The target is a bacterial CENP-V/GFA domain-containing protein, or possibly one domain of it, with the sequence: MLTGGCQCGAVRHAVAAVPSRVHVCHCTECRAQSSLAFGISGIVPPAAVRLTRGTPRVRSRRTVSGKVLAFAFCTDCGSRGWHRNDPDGPEMLIKGGSLDDPVDLTGASCIWTRSKLPGVVRPPGVKQFPQDYD

The starting design is a minibinder of 65 residues: SNGPERERTRRMLEATPQELVRILIMLYRMLASPKASPSEKRMIRMMIRMTKQMIAQVWDALEAL

A model of the two together, with the target as the first chain:
């Protein structure tokens, strides 16, 4: 069982299983969202996630592709805990930085590498995709 | 439940969701397969619902400890 939450501790969650996939996304939206070089997500089914303290604010927006992106954040400190690319779909993307134990990136897939910052180095042999997964 | 028995129960309950989540992921992959017939998809959706309910029951049992 994994545990995590926001920066200030007002919102906490538990994850029942190790993420089936971990990815590092270099797209410009993930950089803007994180204010970092890339975003880190662990993919789990929503049923595997339980809120254990507080309640995040959930907001939605329509993407350019017409899908509805839903994302959750702490209203006290702003930290994002997860997002869903399809609110009715089978996947929740837990933000890697929200987990108490460090996420292992050695097996992660790197997506949107065509937008990678020049100073960022990837692990040797990592799966990588110029855009989204094939 | 007494302390030692409650702790053994907690360890068992904390291990069970991981296996159920692995099953759930497999079922979603099967549902997404273009080879699955409509009747197979209906069965897979039922199994998904049952698996989600089992995960919820384990979470509820952990909260009751």
């Amino acid at each position: 069982m994994l545990t995590g939450g926001c920066q200030c501790g007002a919102v906490r969650h538990a994850v029942a299983a190790v993420p089936s996939r971990v990815h590092v996304c270099h797209c410009t939206e993930c950089r803007a969202q994180s204010s970092l070089a890339f975003g880190i997500s662990g993919i789990v089914p929503p049923a595997a996630v339980r809120l254990t303290r507080g309640t995040p604010r959930v907001r939605s927006r329509r993407t350019v592709s017409g899908k509805v992106l839903a994302f959750a954040f702490c209203t006290d400190c702003g930290s994002r805990g997860w997002h869903r690319n399809d609110p009715d779909g089978p996947e929740m993307l837990i933000k890697g930085g929200s987990l108490d134990d460090p996420v292992d990136l050695t097996g992660a897939s790197c997506i949107w590498t065509r937008s990678k910052l020049p100073g960022v180095v990837r692990p040797p042999g990592v799966k990588q995709f110029p855009q989204d997964y094939d | 439940s007494n302390g030692p028995e409650r702790e053994r129960t907690r360890r068992m309950l904390e291990a069970t969701p991981q296996e159920l989540v692995r099953i759930l992921i497999m079922l979603y992959r099967m549902l997404a397969s273009p080879k699955a017939s409509p009747s197979e998809k209906r069965m897979i959706r039922m199994m998904i619902r049952m698996t989600k309910q089992m995960i919820a029951q384990v979470w509820d049992a952990l909260e009751a400890l």

The site is largely nonpolar. Target loop residues M1, A16, A17, P45 and P90 lie around helical A47 and A48 and strand residues A14, V49 and R50, with R50 supplying a positive charge. On the binder's first helix, E14 meets target M1, P17 meets A16, and Q18 meets A17. Further along, V21, L24 and I25 gather around target P45, and Y28 reaches P90. On the second helix, I55 rests on target A47, W59 lies between M1 and R50, and D60 and E63 form salt bridges with R50.

All structures and effects on binding here are computed, not measured, and reflect how a structure prediction model judges each interface. Each mutant is made from and compared with the current lead, initially the starting design. Swaps always name binder residues.

The first mutant, Q18E, puts a charge on a glutamine that lies against target A17. Computed binding is about the same, and the starting design stays. The glutamate hydrogen-bonds to the backbone of target M1 and touches A16, while binder V21 loses target A17. The gains and losses may simply cancel.

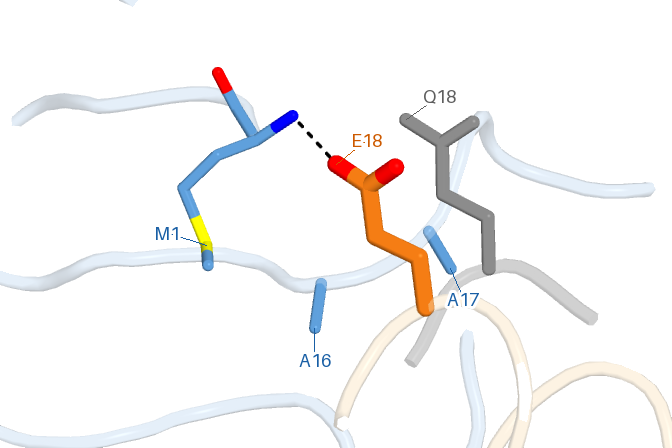
Q18E beside target M1, A16 and A17, with the old side chain in gray, the new one in orange and target residues in blue. These views use one predicted model apiece and draw its polar contacts as dashes; the text counts only contacts that most of the models share.

S1G/E19R/W59F changes two residues with no lasting target contact, along with the tryptophan that covers target M1, A14, A16 and R50. This mutant is a far better predicted binder and becomes the current lead. F59 keeps the tryptophan's partners and adds target A48 and V49. Binder K52 takes over from I55 against target A47, and binder A56 gains a backbone hydrogen bond with target R50. The smaller ring plausibly lets the second helix settle more snugly, although its share cannot be separated from those of the other swaps.

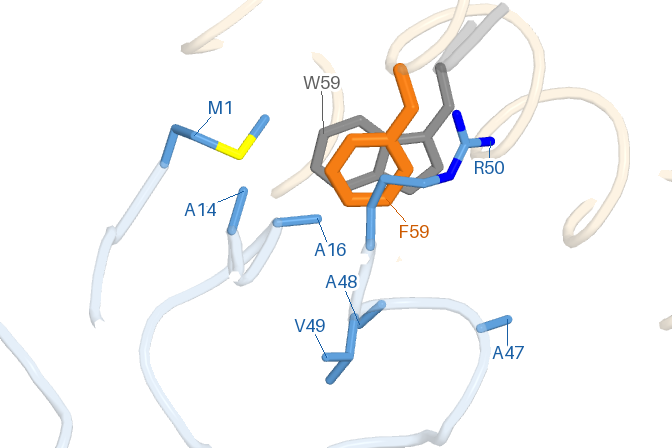
W59F among target M1, A14, A16 and A47 through R50.

P17A replaces a first-helix proline that rests on target A16. The swap is computed to be favorable and is carried forward. The alanine only grazes A16, and binder Q18 loses a hydrogen bond to the backbone of target V18, so the contacts do not explain the gain. Alanine restores a backbone amide hydrogen and may suit the local helix better.

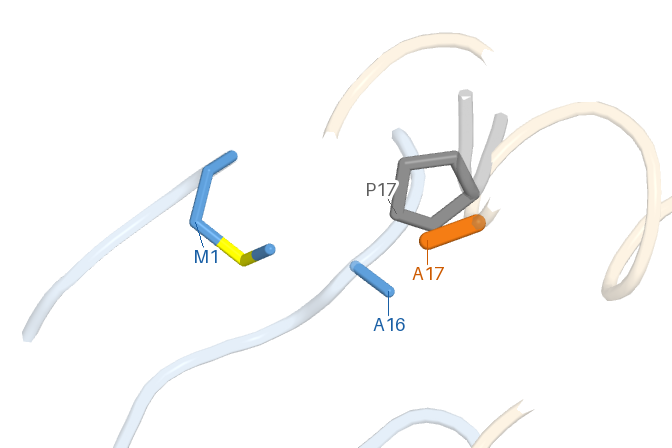
P17A next to target M1 and A16.

F59V puts a small branched side chain in place of the ring, which in the current lead touches target M1, A16, A48, V49 and R50. Predicted affinity is much lower, and the swap is dropped. The model cannot place the binder with confidence, so there are no new contacts to read. Valine is probably too short to span this patch, and it is also a weaker helix former.

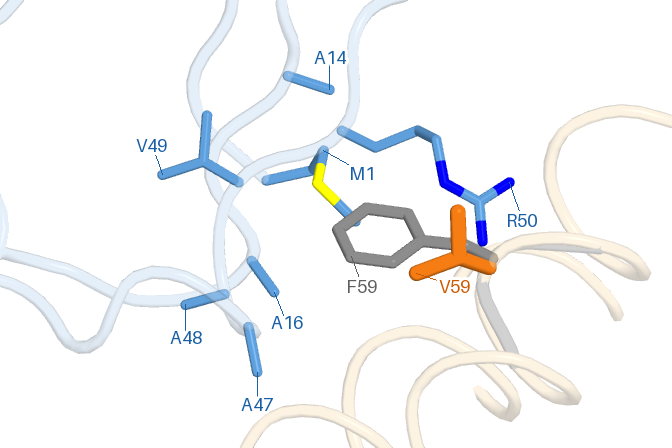
F59V laid onto the lead's pose, near target M1, A16 and A47 through R50.

Y28F/I55W/F59H alters the same ring together with Y28, which lies on target P90, and I55, which again touches target A47 in the current lead. Computed binding goes down sharply, and the lead stands. No reliable bound arrangement emerges. A polar histidine on a nonpolar patch or a bulky tryptophan beside target A47 could be responsible, and the lost tyrosine hydroxyl cannot be excluded.

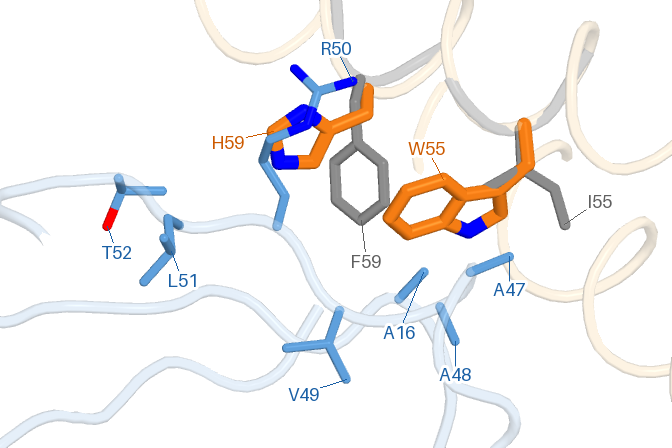
F59H and I55W superposed on the lead's pose, with target A16 and A47 through T52.

In E14L/Q18N/E63S, the original E14 lies against target M1, Q18 brushes target A16 and A17, and E63 pairs with target R50. The mutant is a far poorer predicted binder and is set aside. Its position on the target is uncertain. Serine cannot make the salt bridge to R50, which is one plausible cost among three simultaneous changes.

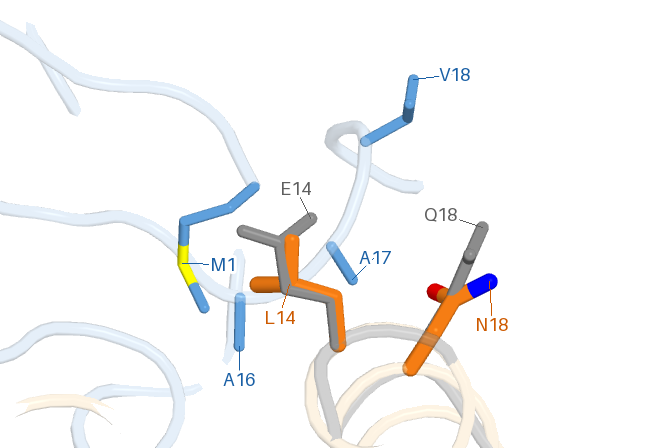
E14L and Q18N overlaid on the lead's pose, beside target M1, A16, A17 and V18.

V21G/Y28E/F59L involves the valine that touches target A17, P45 and A48, the tyrosine on target P90, and the central phenylalanine. The combination is computed to be strongly unfavorable and is not kept. The model finds no convincing complex. Each swap removes nonpolar surface, and glycine also tends to loosen a helix, so the damage may well be shared.

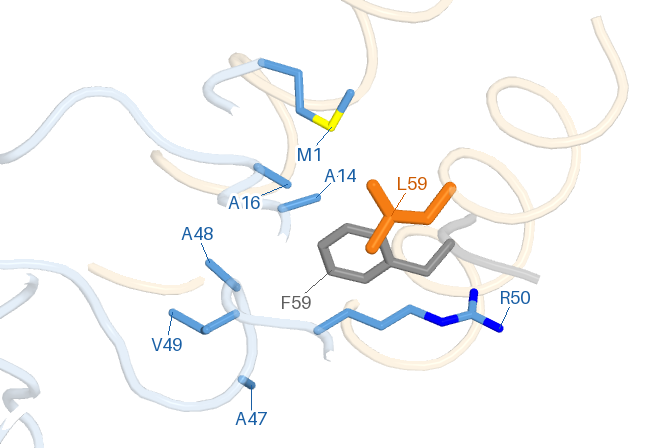
F59L with target M1, A14, A16 and A47 through R50.

E14D shortens the acidic side chain that lies against target M1. Predicted affinity is essentially unchanged, and the lead keeps its glutamate. Aspartate still reaches M1, suggesting that this contact does not depend on exact length.

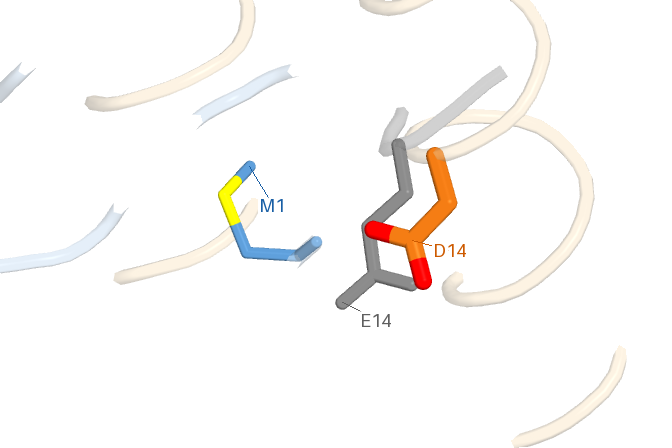
E14D beside target M1.

E14H exchanges the same neighbor of target M1 for an imidazole ring. Computed binding again holds level, leaving the lead as it is. Histidine also rests against M1. The negative charge therefore seems dispensable, as is reasonable beside an uncharged methionine side chain.

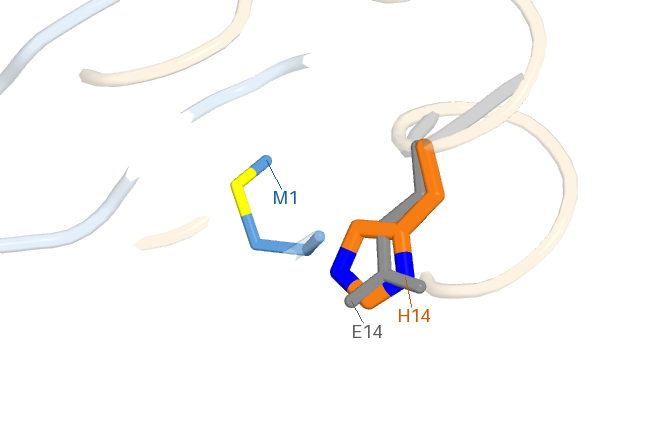
E14H beside target M1.

A17L/L24Y/L62V changes an alanine that grazes target A16, a leucine seated on target P45, and a leucine just within reach of target M1. Predicted affinity is far lower, and the lead is retained. L17 now touches target M1 and A16, Y24 touches P45 and A47, and V62 has no regular partner. Elsewhere, binder V21 loses target A17, binder K52 loses target A47, and the backbone hydrogen bond between binder A56 and target R50 disappears. One reading is that added bulk shifts the helices, buying local contacts at the expense of the wider fit.

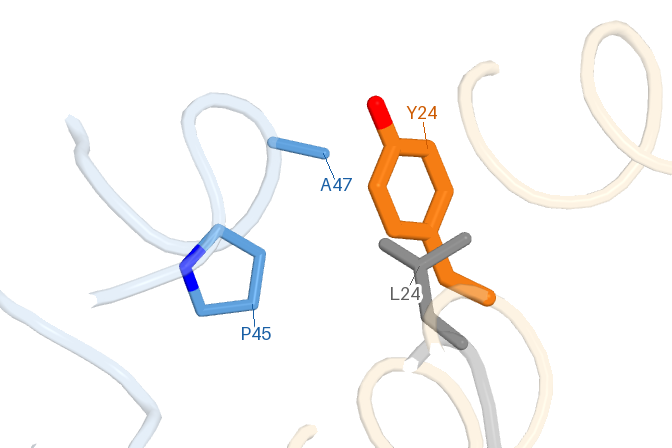
L24Y against target P45 and A47.

F59Y adds a hydroxyl to the ring that sits among target M1, A16, A48, V49 and R50. Computed binding goes down steeply, so phenylalanine stays. The mutant has no dependable docked position. The hydroxyl probably crowds the target or is buried without a hydrogen-bonding partner. Taken with valine, this suggests a narrow tolerance for side-chain size and polarity.

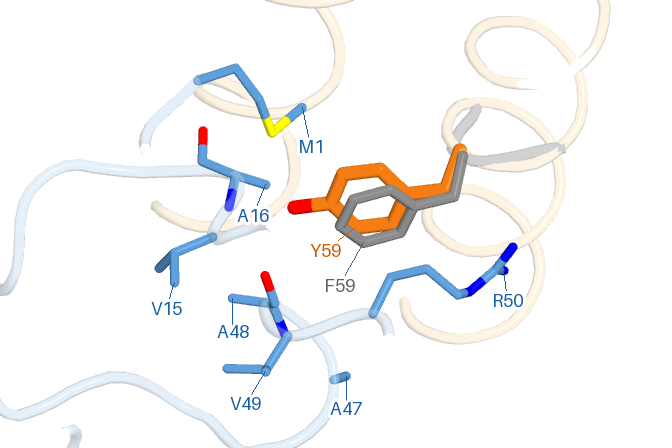
F59Y laid onto the lead's pose, among target M1, V15, A16 and A47 through R50.

L24I/Y28R/E63Q replaces residues that meet target P45, P90 and R50, respectively. The result is a much poorer predicted binder, and none of the swaps is adopted. The model is unsure where it sits. Isoleucine changes the shape offered to P45, arginine removes the ring beside P90, and glutamine takes a negative charge away from R50. Any of these could contribute.

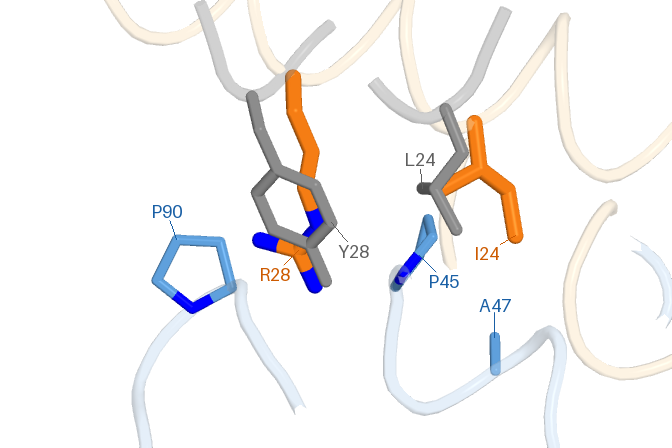
Y28R and L24I with target P45, A47 and P90.

E14R/I55V/D60L acts on the binder's contacts with target M1 and A47 and on the aspartate that pairs with target R50. It is computed to be highly unfavorable, and the lead is unchanged. No trustworthy interface is available to inspect. Since position 14 accepts other residues, the lost salt bridge or the shorter side chain at 55 seems the likelier cause, though arginine at 14 is not tested alone.

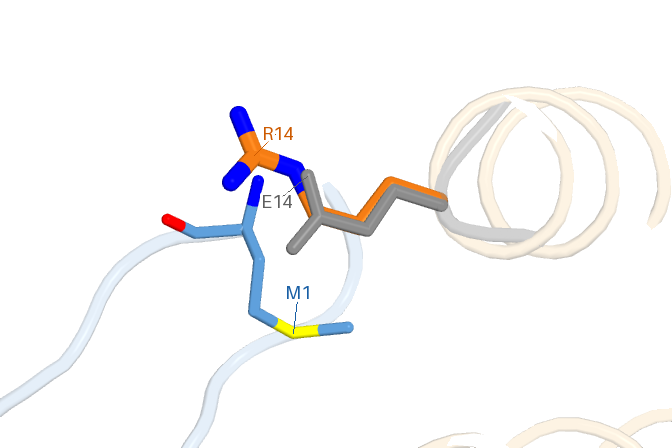
E14R superposed on the lead's pose, next to target M1.

A17L/M47L/K52E alters the alanine near target A16, a methionine with no regular target contact, and the lysine lying on target A47. Predicted affinity stays about where it is, and the mutant is not taken forward. L17 rests on A16 and E52 keeps the contact with A47, while binder F59 loses target M1. Leucine at 17 is thus tolerated in this setting, which points toward L24Y or L62V as the trouble in the earlier combination.

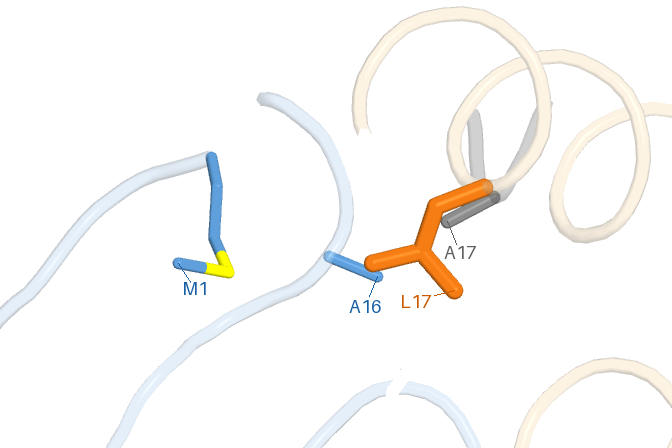
A17L near target M1 and A16.

L24I/F59Y/D60Q changes the leucine on target P45, the central ring, and the aspartate bridged to target R50. Computed binding falls a long way, and the lead holds. The binder cannot be positioned with any assurance. F59Y alone has a similar effect, so this mutant says little about its two companions.

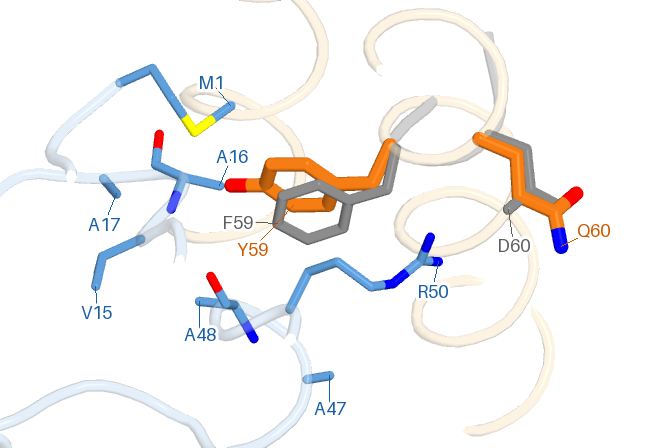
F59Y and D60Q overlaid on the lead's pose, with target M1, A16, A48 and R50 among the residues drawn.

Q18F/K52E/Q53R replaces the glutamine that skims target A16 and A17, the lysine on target A47, and a glutamine without a lasting partner. The mutant is a better predicted binder and becomes the current lead. F18 lies against target M1, A16 and A17, E52 stays on A47, and R53 makes no persistent contact. Binder V21 shifts from target A17 to A16, which binder F59 no longer touches. A ring covering this nonpolar loop surface is an appealing explanation, especially as K52E also appears in a neutral mutant, but Q18F is not isolated.

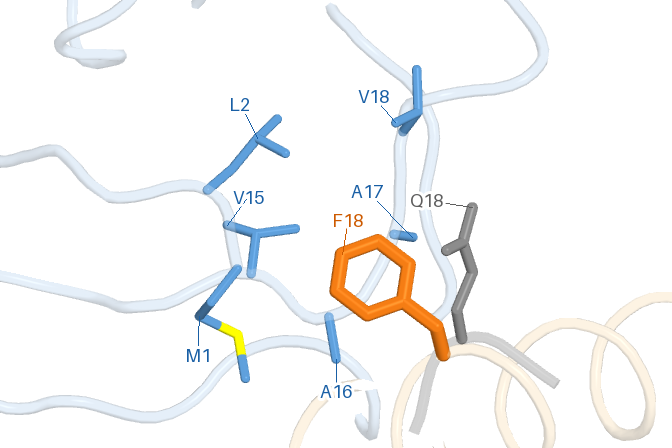
Q18F with target M1, L2 and V15 through V18.

E14S trims the glutamate that still lies against target M1 in the new lead. The swap is computed to be roughly neutral and is not retained. Serine makes only glancing contact with M1, further evidence that this position contributes little.

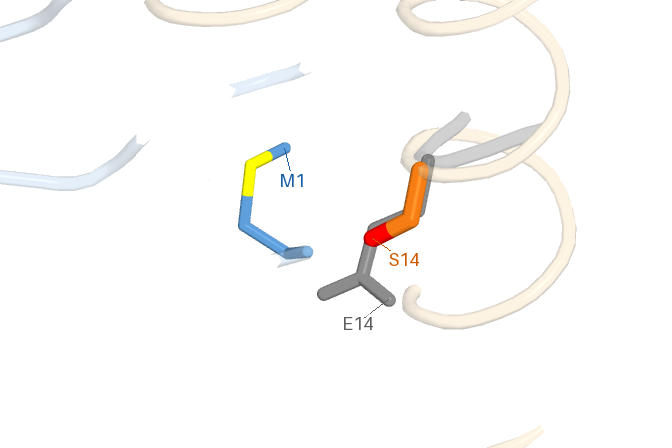
E14S beside target M1.

T51I puts a nonpolar side chain in place of a second-helix threonine that has no consistent contact with the target. Computed binding hardly moves, and the lead remains. Isoleucine likewise stays clear of the target, which probably explains the indifference.

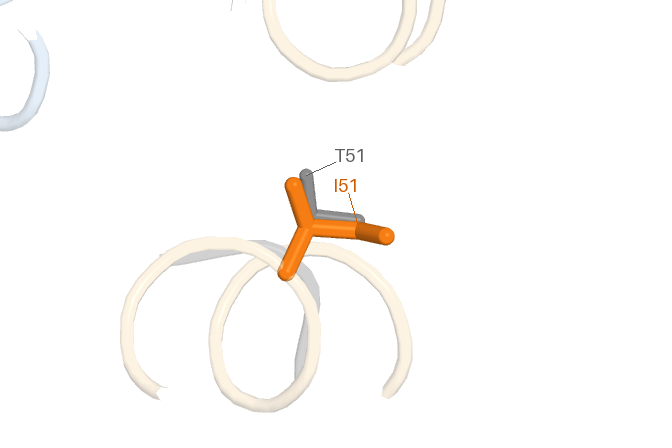
T51I, with no target residue near enough to be drawn.

F18M/E52R/E63D exchanges the ring on target M1, A16 and A17, the glutamate on target A47, and the glutamate paired with target R50. Predicted affinity is lower, and the swaps are discarded. M18 keeps the ring's partners, R52 scarcely reaches A47, and D63 still pairs with R50. Binder F59 trades target M1 for A16, and binder L62 now touches R50, but that arginine loses both its salt bridge with binder D60 and its backbone hydrogen bond with binder A56. The shorter acid may rearrange the network around R50, although the other swaps could also matter.

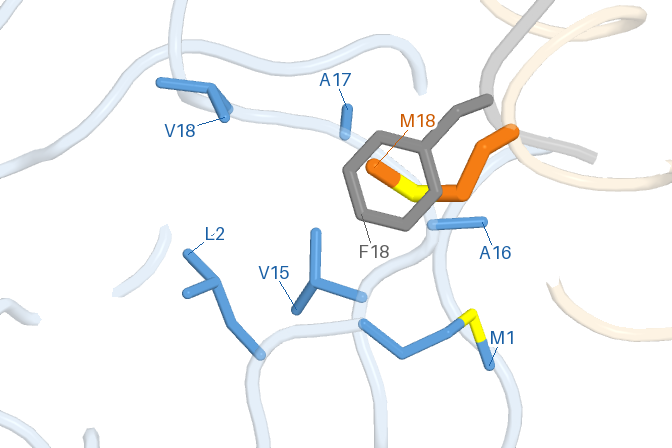
F18M with target M1, L2 and V15 through V18.

The best design overall is the lead carrying S1G/P17A/Q18F/E19R/K52E/Q53R/W59F, a far better predicted binder than the start, with a confidently modelled interface. Its sequence is: GNGPERERTRRMLEATAFRLVRILIMLYRMLASPKASPSEKRMIRMMIRMTERMIAQVFDALEAL

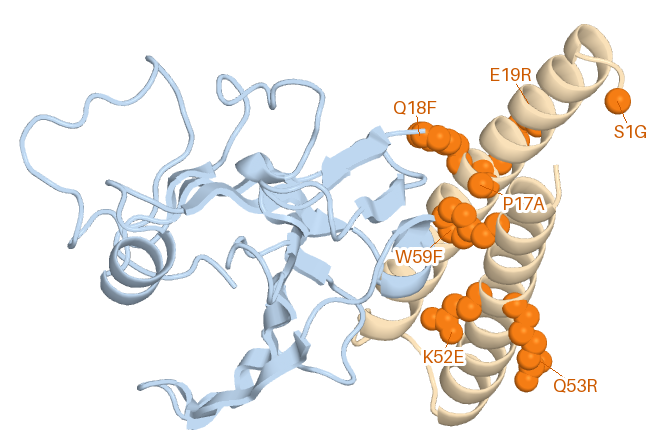
The whole final complex, with the target in pale blue, the binder in pale orange, and side chains that differ from the start as orange spheres.

For this target, the predictions favor closely fitted nonpolar side chains, with acids placed beside target R50. The clearest preference is for phenylalanine at binder position 59, against target M1, A48 and R50. Valine or tyrosine alone sharply lowers computed binding, and designs with tryptophan, histidine or leucine there also fare much worse, though they differ elsewhere too. On the first helix, alanine is favored over proline at 17, and phenylalanine at 18, covering target M1, A16 and A17, belongs to a favorable combination.

Binder V21, L24 and I25 around target P45, Y28 on target P90, and I55 on target A47 supply further nonpolar packing. Binder D60 and E63 hold target R50 in salt bridges, supported by the backbone hydrogen bond of A56. The case for keeping these residues rests on their modelled contacts and, for those that are changed, on combined swaps only. Binder position 14 accepts varied polar side chains, 51 tolerates isoleucine, and 52 reaches target A47 as either lysine or glutamate. The predictions argue against resizing the ring at 59 or making it polar and, less certainly, against reshaping the side chains on the target's prolines or removing or shortening the acids around R50.